# Designing a minibinder against Succinatimonas BioH

The target is the putative carboxylesterase BioH from Succinatimonas.

Target sequence: MNNKCLAVTRYGSPHGKPLCIIHGWGCDSSFLLPVAQMFRHRDVFLIDLPGYGMSKELKNIANSLEETSLALFKTLPKHCDVIAWSIGSIFTFKAANLTNSPIDKLVTICGTPRFPKDPNWPGVSYNFIMKCKSLLTPRRCNRLLKLFFRMQTEEILHGKNEFTILHSLLSQSEEIPFEVLTAGIEMMAYADVREDFTHIKIPCLHLFGRKDRFVPCALAQNMNINKMHQTYVFEHSAHSPYLTEPDLFYEKVSAFLEN

Starting binder sequence: MADIKVWFSEDGENKIVNVDGIIMIVPAKDPDFIKRAYRRMKKLLNYIDLTEEERKELLKEIKKALEKFERELKRLLS

The predicted pose of the binder on its target:
Amino acid sequence: MNNKCLAVTRYGSPHGKPLCIIHGWGCDSSFLLPVAQMFRHRDVFLIDLPGYGMSKELKNIANSLEETSLALFKTLPKHCDVIAWSIGSIFTFKAANLTNSPIDKLVTICGTPRFPKDPNWPGVSYNFIMKCKSLLTPRRCNRLLKLFFRMQTEEILHGKNEFTILHSLLSQSEEIPFEVLTAGIEMMAYADVREDFTHIKIPCLHLFGRKDRFVPCALAQNMNINKMHQTYVFEHSAHSPYLTEPDLFYEKVSAFLEN
Amino acid sequence: MADIKVWFSEDGENKIVNVDGIIMIVPAKDPDFIKRAYRRMKKLLNYIDLTEEERKELLKEIKKALEKFERELKRLLS
Repeated sequence: MNNKCLAVTRYGSPHGKPLCIIHGWGCDSSFLLPVAQMFRHRDVFLIDLPGYGMSKELKNIANSLEETSLALFKTLPKHCDVIAWSIGSIFTFKAANLTNSPIDKLVTICGTPRFPKDPNWPGVSYNFIMKCKSLLTPRRCNRLLKLFFRMQTEEILHGKNEFTILHSLLSQSEEIPFEVLTAGIEMMAYADVREDFTHIKIPCLHLFGRKDRFVPCALAQNMNINKMHQTYVFEHSAHSPYLTEPDLFYEKVSAFLEN
Repeated sequence: MADIKVWFSEDGENKIVNVDGIIMIVPAKDPDFIKRAYRRMKKLLNYIDLTEEERKELLKEIKKALEKFERELKRLLS
């Protein structure tokens, strides 16, 4: 049985309500420090997924949806809210359905229970995901990671380049093991937690970028399945609305979490 | 002047770093613990209201505390 907990960095105000922040593929929780700073009045838990950041010693479970979700569940403090970016949402949907889940409210940033499209589900081409996987090699994977971040971003107006910000964060980070990067691509290709998503019983806010090429904003219709789920589309953002529209991001998320 | 503490969790599975209320909980078996903890703290300090001089001084104290912990651990295990 997996009893492992993920590495945590606590930030902000220790007497505030816990807020856990879960990162996406190819990075670590420090990529969400801008979000943590917005909510520094909360007791912020920056969590590193297996094999990433401070959780590097847990890389052996990075390829398991079930073990990763259980490790996340065991890491979450009681009575917390969660903000999950991209693939981080998959593990959080599973954790929210576990018995005695500590999650009170969930916000997803450009997340989906299933990344590949199918006839009734918006998403990215499965063949495209498999092409990206085929390009990863032990020698090139970290260099190609920069290309994948470029592909996630859309050029933004007025002198800020979303990619430039993410590239700067990436260049300050340790390289990520090839097997962890591969596990993440395989997770995107094969994970499907739509059943878990439909059984979630807590309030959720799902955020999308109009220009997102990996998590299409059309998913807002598919993920608005009942009154527990709210959605919002950022008109000028791609995969990182907290970077491209930070004031609006804070407004929407804080209104949801504080209500 | 900063309150910097480094210790093991009760079950021994993690190393814990506390720098004035910023807490990192890291698997104890990480062979690069000092390097990784320092890098993370360096990024975090850019998101705290400190002067440039205060940030530089705190980073020196953090590195010193991390290295002291690892030296003492090596002595106890040798």

All structures and binding outcomes here are computed, not measured.

## Trial 1: R36M

Can I order R36M without worrying about losing binding? Yes, binding is predicted to hold about steady, and the starting design remains the incumbent. In the binder's first helix, Arg36 forms a salt bridge with target Glu174 but lies near the like-charged Lys56. Methionine gives up both charge interactions while still resting against target Met54 and Lys56, so loss and relief may cancel. Binder Lys43 also gains a salt bridge to target Asp28.

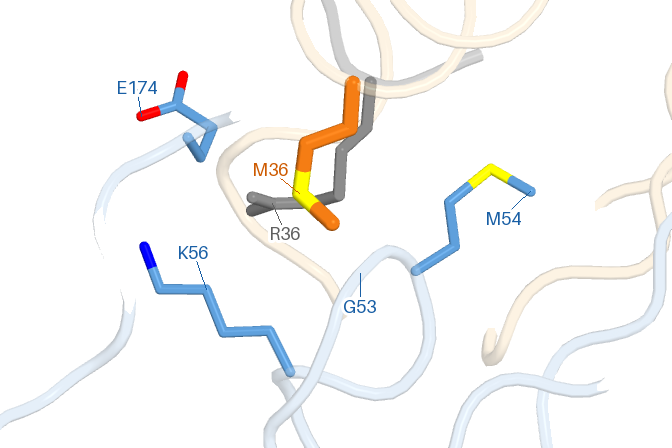
R36M, with the old side chain gray, the new one orange, and target Gly53, Met54, Lys56 and Glu174 blue. The close-ups each come from a single predicted structure, whose polar contacts are dashed; the text counts only contacts that most of the models share.

## Trial 2: R36T

Is R36T affinity-enhancing, affinity-reducing or affinity-neutral? Strongly affinity-reducing, by prediction. The binder can no longer be placed reliably on the target. Since methionine is tolerated, lost charge alone is an unlikely cause; short, branched threonine probably cannot reach target Met54 and Lys56.

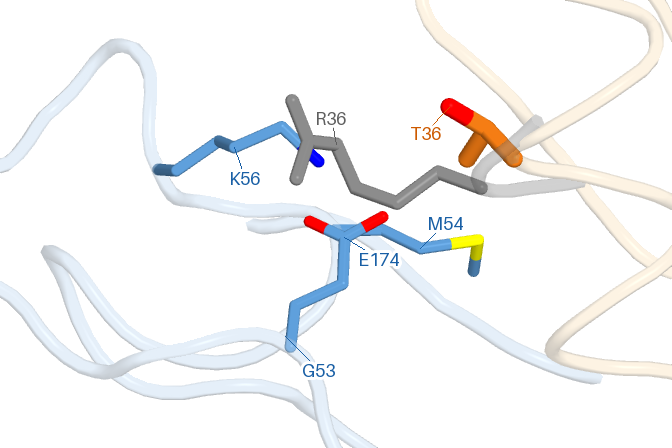
R36T beside target Met54, Lys56 and Glu174.

## Trial 3: I25K and K43E

Could I25K with K43E cost the binder some of its grip? Yes, the predicted grip loosens greatly, leaving no dependable bound structure. Ile25, in the binder's third strand, pairs its backbone with target Val8, while helical Lys43 hydrogen-bonds to target Ser30 and Ser173. Glutamate might be repelled by nearby target Asp28, but either edit could be responsible.

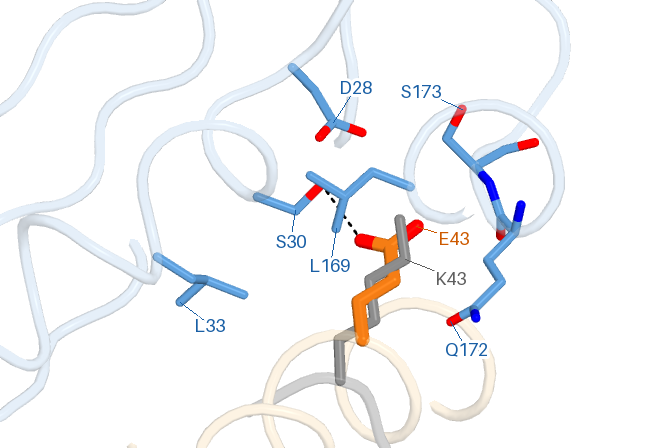
K43E among target Asp28, Ser30, Gln172 and Ser173.

## Trial 4: M24V

Can I order M24V and expect to keep binding? No, predicted binding drops sharply. Both side chains touch target Thr9 from the third strand, and binder Lys43 even gains a bridge to target Asp28, so the contacts do not explain the drop.

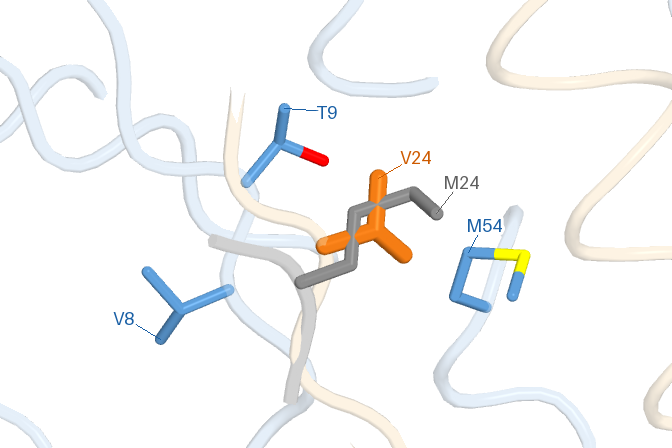
M24V beside target Val8, Thr9 and Met54.

## Trial 5: I25V and D30I

How would you categorise the effect of I25V with D30I on affinity? The pair is predicted to reduce it. Val25 preserves the backbone bond to target Val8. In the binder's loop, Ile30 exchanges aspartate's like-charge contact with target Glu57 for contact with Met54, which binder Arg40 stops touching. That rearrangement may outweigh any relief from repulsion, though neither edit is isolated.

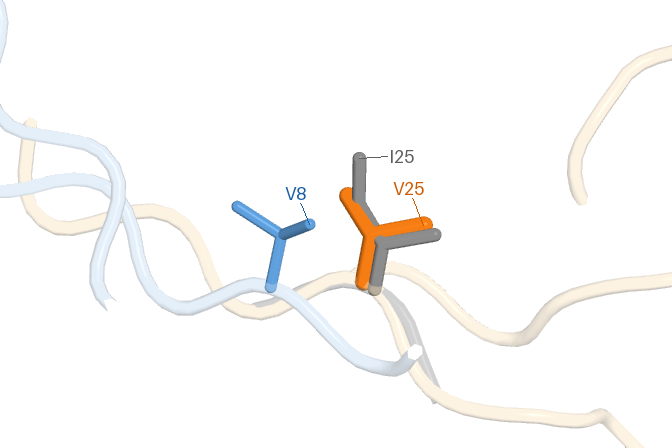
I25V next to target Val8.

## Trial 6: A37E and R40Q

Could A37E with R40Q weaken the binder's hold? Yes, the modelled hold is far weaker, and the binder's placement becomes uncertain. Helical Arg40 forms salt bridges to target Asp28 and Asp48 and hydrogen bonds to Thr9 and Ser29, whereas Ala37 only grazes target Met54. Removing a positive charge and adding a negative one plausibly suits this acidic patch poorly.

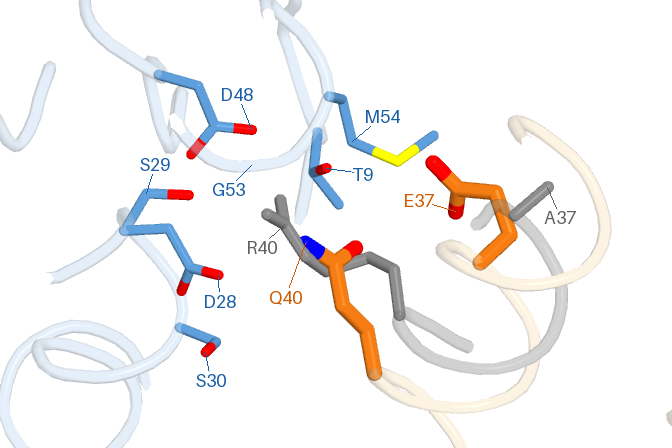
R40Q and A37E, laid onto the earlier design's pose, near target Asp28, Asp48 and Met54.

## Trial 7: R39K and L44Y

Can I order R39K with L44Y without risking binding? No, binding is expected to fall steeply, and no convincing complex emerges. In the incumbent's helix, Arg39 leans on target Glu174, and Leu44 sits against target Thr9 and Leu33. Tyrosine may be too bulky there, although the shorter lysine could also contribute.

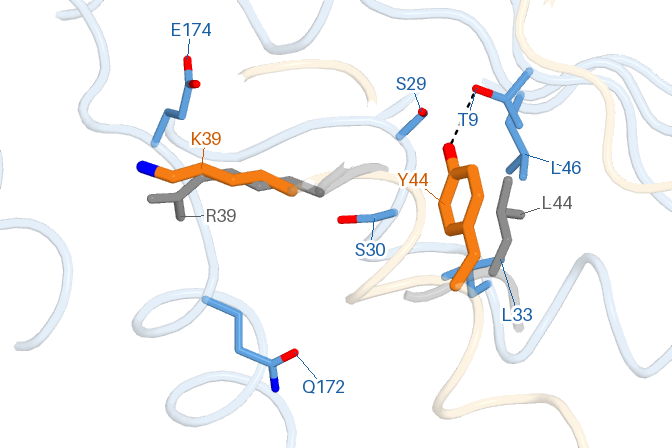
L44Y and R39K with target Thr9, Leu33, Leu46 and Glu174.

## Trial 8: M24V and D30H

Does M24V with D30H enhance affinity, reduce it or leave it unchanged? It greatly reduces predicted affinity, and the new contacts cannot be read with confidence. Histidine removes a negative charge near target Glu57, but fails to rescue M24V, which already fares badly alone.

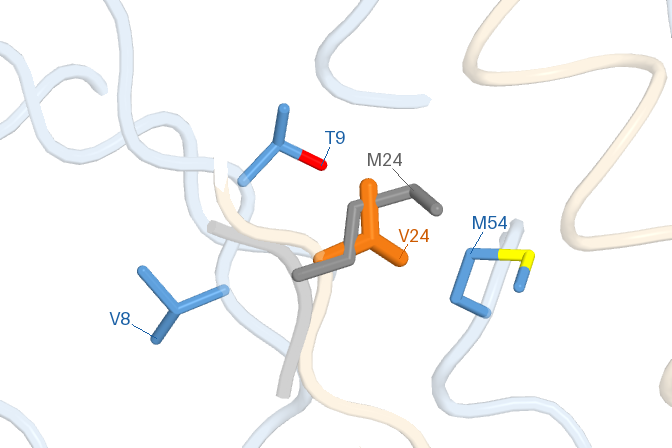
M24V with target Val8, Thr9 and Met54.

## Trial 9: K29H

Could K29H cost the binder some grip? No, the computed grip stays about as before, and the incumbent stands. Loop residue Lys29 only brushes target Glu57, and histidine is similarly peripheral to target Lys4 and Glu57, so little seems to be at stake. Binder Lys43 gains a bridge to target Asp28 without evident benefit.

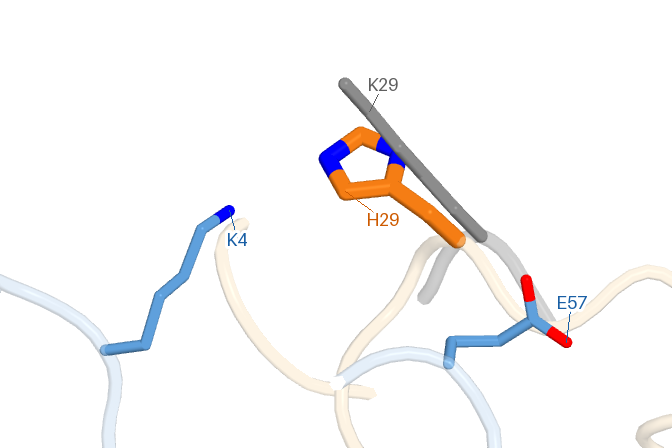
K29H near target Lys4 and Glu57.

## Trial 10: G21F and L44F

Can I order G21F with L44F without fear of weaker binding? No, binding is predicted to drop. Loop residue Phe21 merely skims the target around Arg10, much as glycine does. Phe44 keeps leucine's partners and reaches target Leu46, while binder Lys43 gains contacts with target Ser30 and Leu169. However, binder Tyr47 loses its backbone hydrogen bond with target Tyr11, suggesting that added bulk may shift the helix.

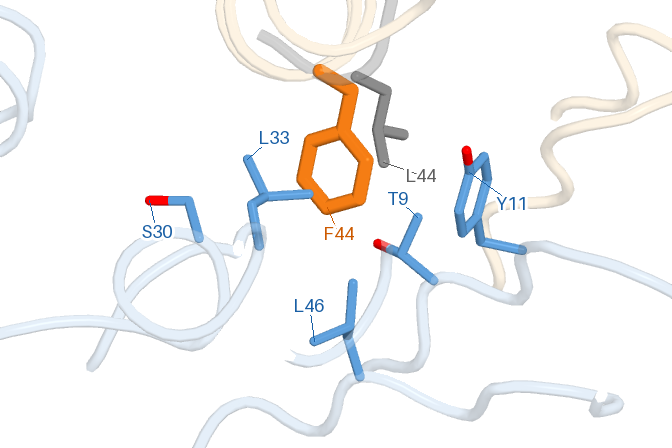
L44F among target Thr9, Tyr11, Leu33 and Leu46.

## Trial 11: D30K and L44F

Is D30K with L44F enhancing, reducing or neutral for affinity? Strongly reducing, in the prediction, with no trustworthy bound arrangement. Lys30 could in principle attract target Glu57, but no benefit shows in this pair. Crowding by Phe44 near target Leu33 is a possible cause, though its share cannot be separated.

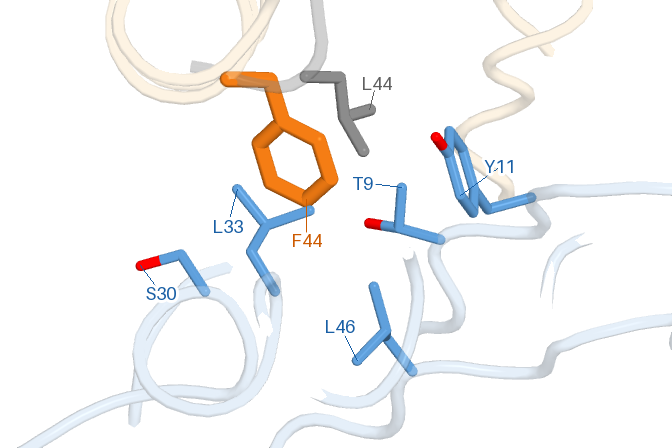
L44F facing target Thr9, Tyr11, Leu33 and Leu46.

## Trial 12: A37K and Y47M

Could A37K with Y47M loosen the grip? Yes, the predicted grip loosens severely, and the binder finds no clear position. Its helical Tyr47 lies across target Tyr11, Leu33, Pro34 and Gln37, a surface that flexible methionine may cover less well than a ring. A long, charged Lys37 near target Met54 could also interfere.

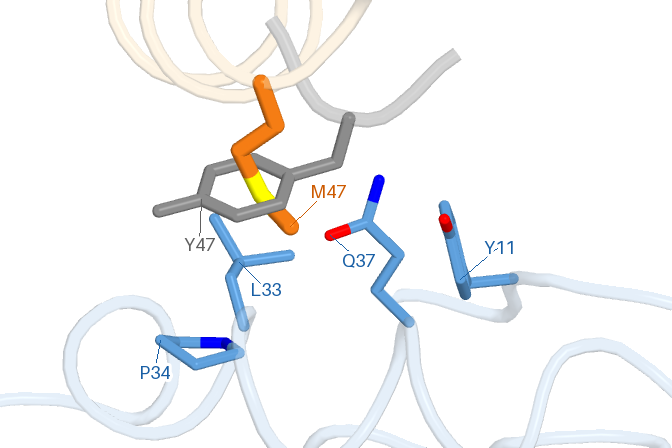
Y47M, laid onto the earlier design's pose, with target Tyr11, Leu33, Pro34 and Gln37.

## Trial 13: K29R and R40K

Can I order K29R with R40K and count on keeping binding? No, modelled binding declines. Lys40 retains target Ser29 and Asp48 but loses Thr9, Asp28 and Met54, probably because its amine cannot span as many partners as arginine's broad guanidinium group. Arg29 also approaches the like-charged target Lys4, so both edits may carry a cost.

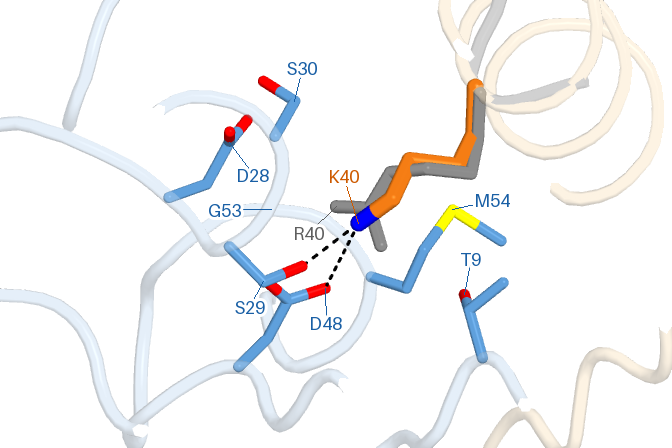
R40K among target Thr9, Asp28, Ser29, Asp48 and Met54.

## Trial 14: L44V

Which category fits L44V: affinity-enhancing, affinity-reducing or affinity-neutral? It is predicted to be strongly affinity-enhancing, and this variant becomes the incumbent. Valine keeps target Leu33 and exchanges Thr9 for Tyr11. A smaller hydrophobic side chain may let the helix settle better, consistent with the losses in pairs containing Phe44 or Tyr44.

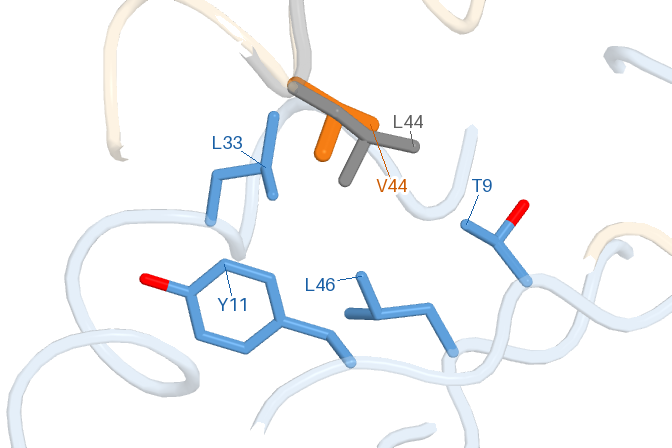
L44V beside target Thr9, Tyr11, Leu33 and Leu46.

## Trial 15: K15L and M24V

Could K15L with M24V cost the new incumbent some grip? Yes, the grip is expected to loosen. Position 15, in the binder's second strand, has no lasting target contact with either side chain. Met24 now touches target Thr9 and Met54, while valine keeps only Met54. Despite contacts gained by binder Arg39 and Arg40, the result agrees with M24V's poor showing alone.

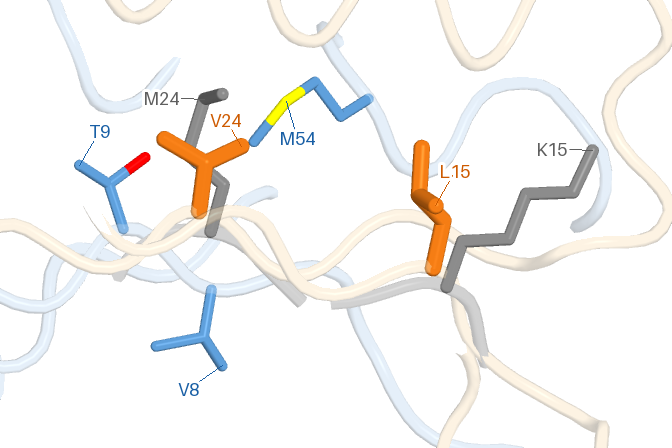
M24V and K15L, with target Val8, Thr9 and Met54.

## Trial 16: F8L and K43I

Can I order F8L with K43I without worrying about binding? Yes, predicted binding improves, and both edits join L44V in the incumbent. Ile43 sheds lysine's bridge to target Asp28 and hydrogen bonds to Ser30 and Ser173, yet still lies against Ser30 and Gln172. Binder Arg39 gains contact with target Ser173 and Glu174. Lysine's polar bonds thus look dispensable, but position 8, in the first strand and without steady target contact, could contribute through the fold.

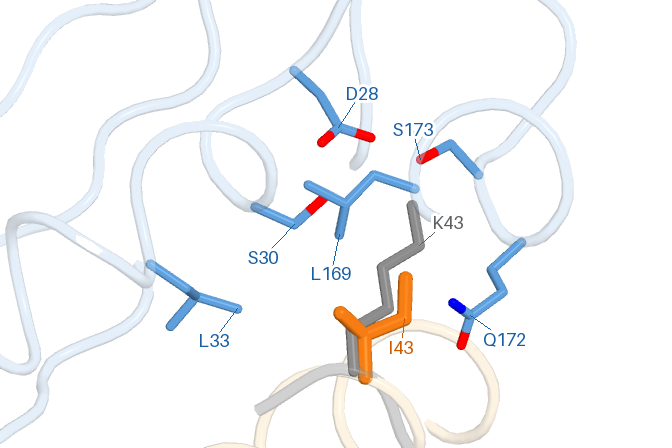
K43I among target Asp28, Ser30, Gln172 and Ser173.

## Trial 17: I23H and R36M

How would you classify I23H with R36M for affinity? Affinity-reducing, as computed. In the third strand, His23 keeps the backbone pairing and contact with target Arg10. Met36 keeps arginine's neighbours but loses the bridge to target Glu174, along with the repulsion from Lys56. R36M's earlier neutrality casts suspicion on histidine, which favors strands less than isoleucine, although the bridge may matter more in this incumbent.

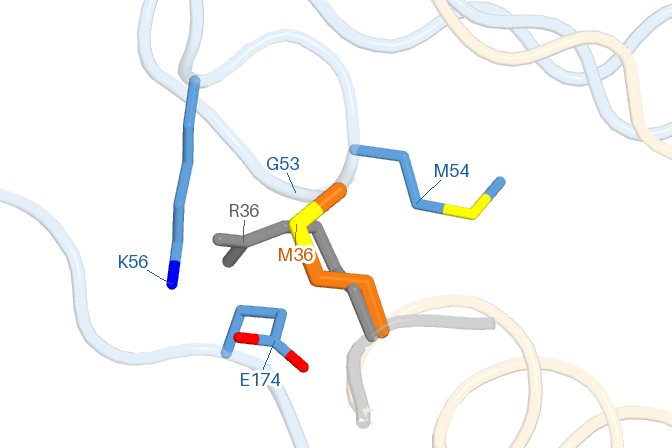
R36M near target Met54, Lys56 and Glu174.

## Trial 18: M24L and V26I

Could M24L with V26I cost the binder some of its hold? No, the predicted hold tightens, and both edits are carried forward. Leu24 touches target Thr9 as well as Met54, where the incumbent's methionine reaches only Met54. Ile26, like valine, rests on Met54. Together these strand residues may fit that hydrophobic side chain more snugly, though neither earns the credit alone.

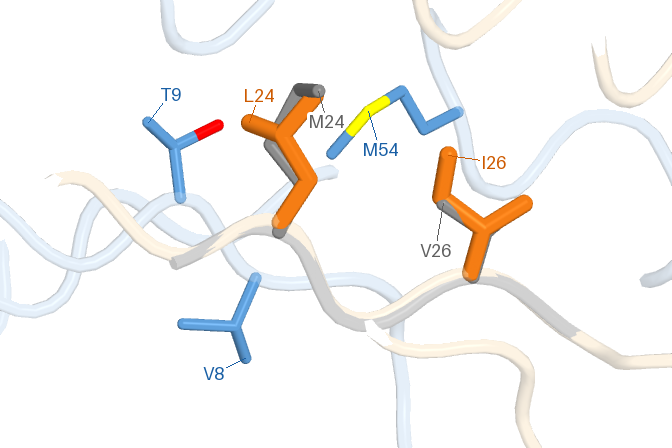
M24L and V26I beside target Val8, Thr9 and Met54.

## The overall best design

The last incumbent carries F8L, M24L, V26I, K43I and L44V. It is predicted to bind far better than the start, with a confidently modelled interface.

Final binder sequence: MADIKVWLSEDGENKIVNVDGIILIIPAKDPDFIKRAYRRMKIVLNYIDLTEEERKELLKEIKKALEKFERELKRLLS

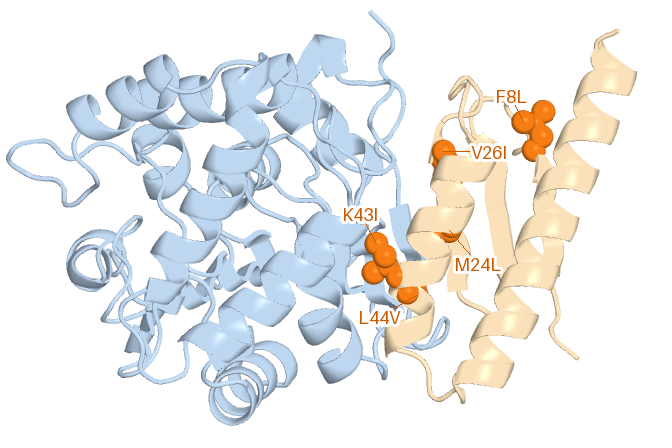
The whole final complex, with the target pale blue, the binder pale orange and side chains that differ from the start as orange spheres.

## What this target wants from a binder

The predictions favor a binder strand whose positions 23 and 25 pair by backbone with target Arg10 and Val8. The best design has isoleucine at both, with hydrophobic Leu24 and Ile26 against target Met54.

Along the binder's helix, they favor a long side chain at 36, arginine at 40 to bridge target Asp28 and Asp48, compact valine at 44 against target Tyr11 and Leu33, and tyrosine at 47 across the neighbouring surface. Position 43 can be hydrophobic.

They argue most directly against valine at 24 and threonine at 36. Evidence from paired edits also discourages aromatics at 44, glutamate at 43, charged residues at 37, and replacing Arg40 or Tyr47.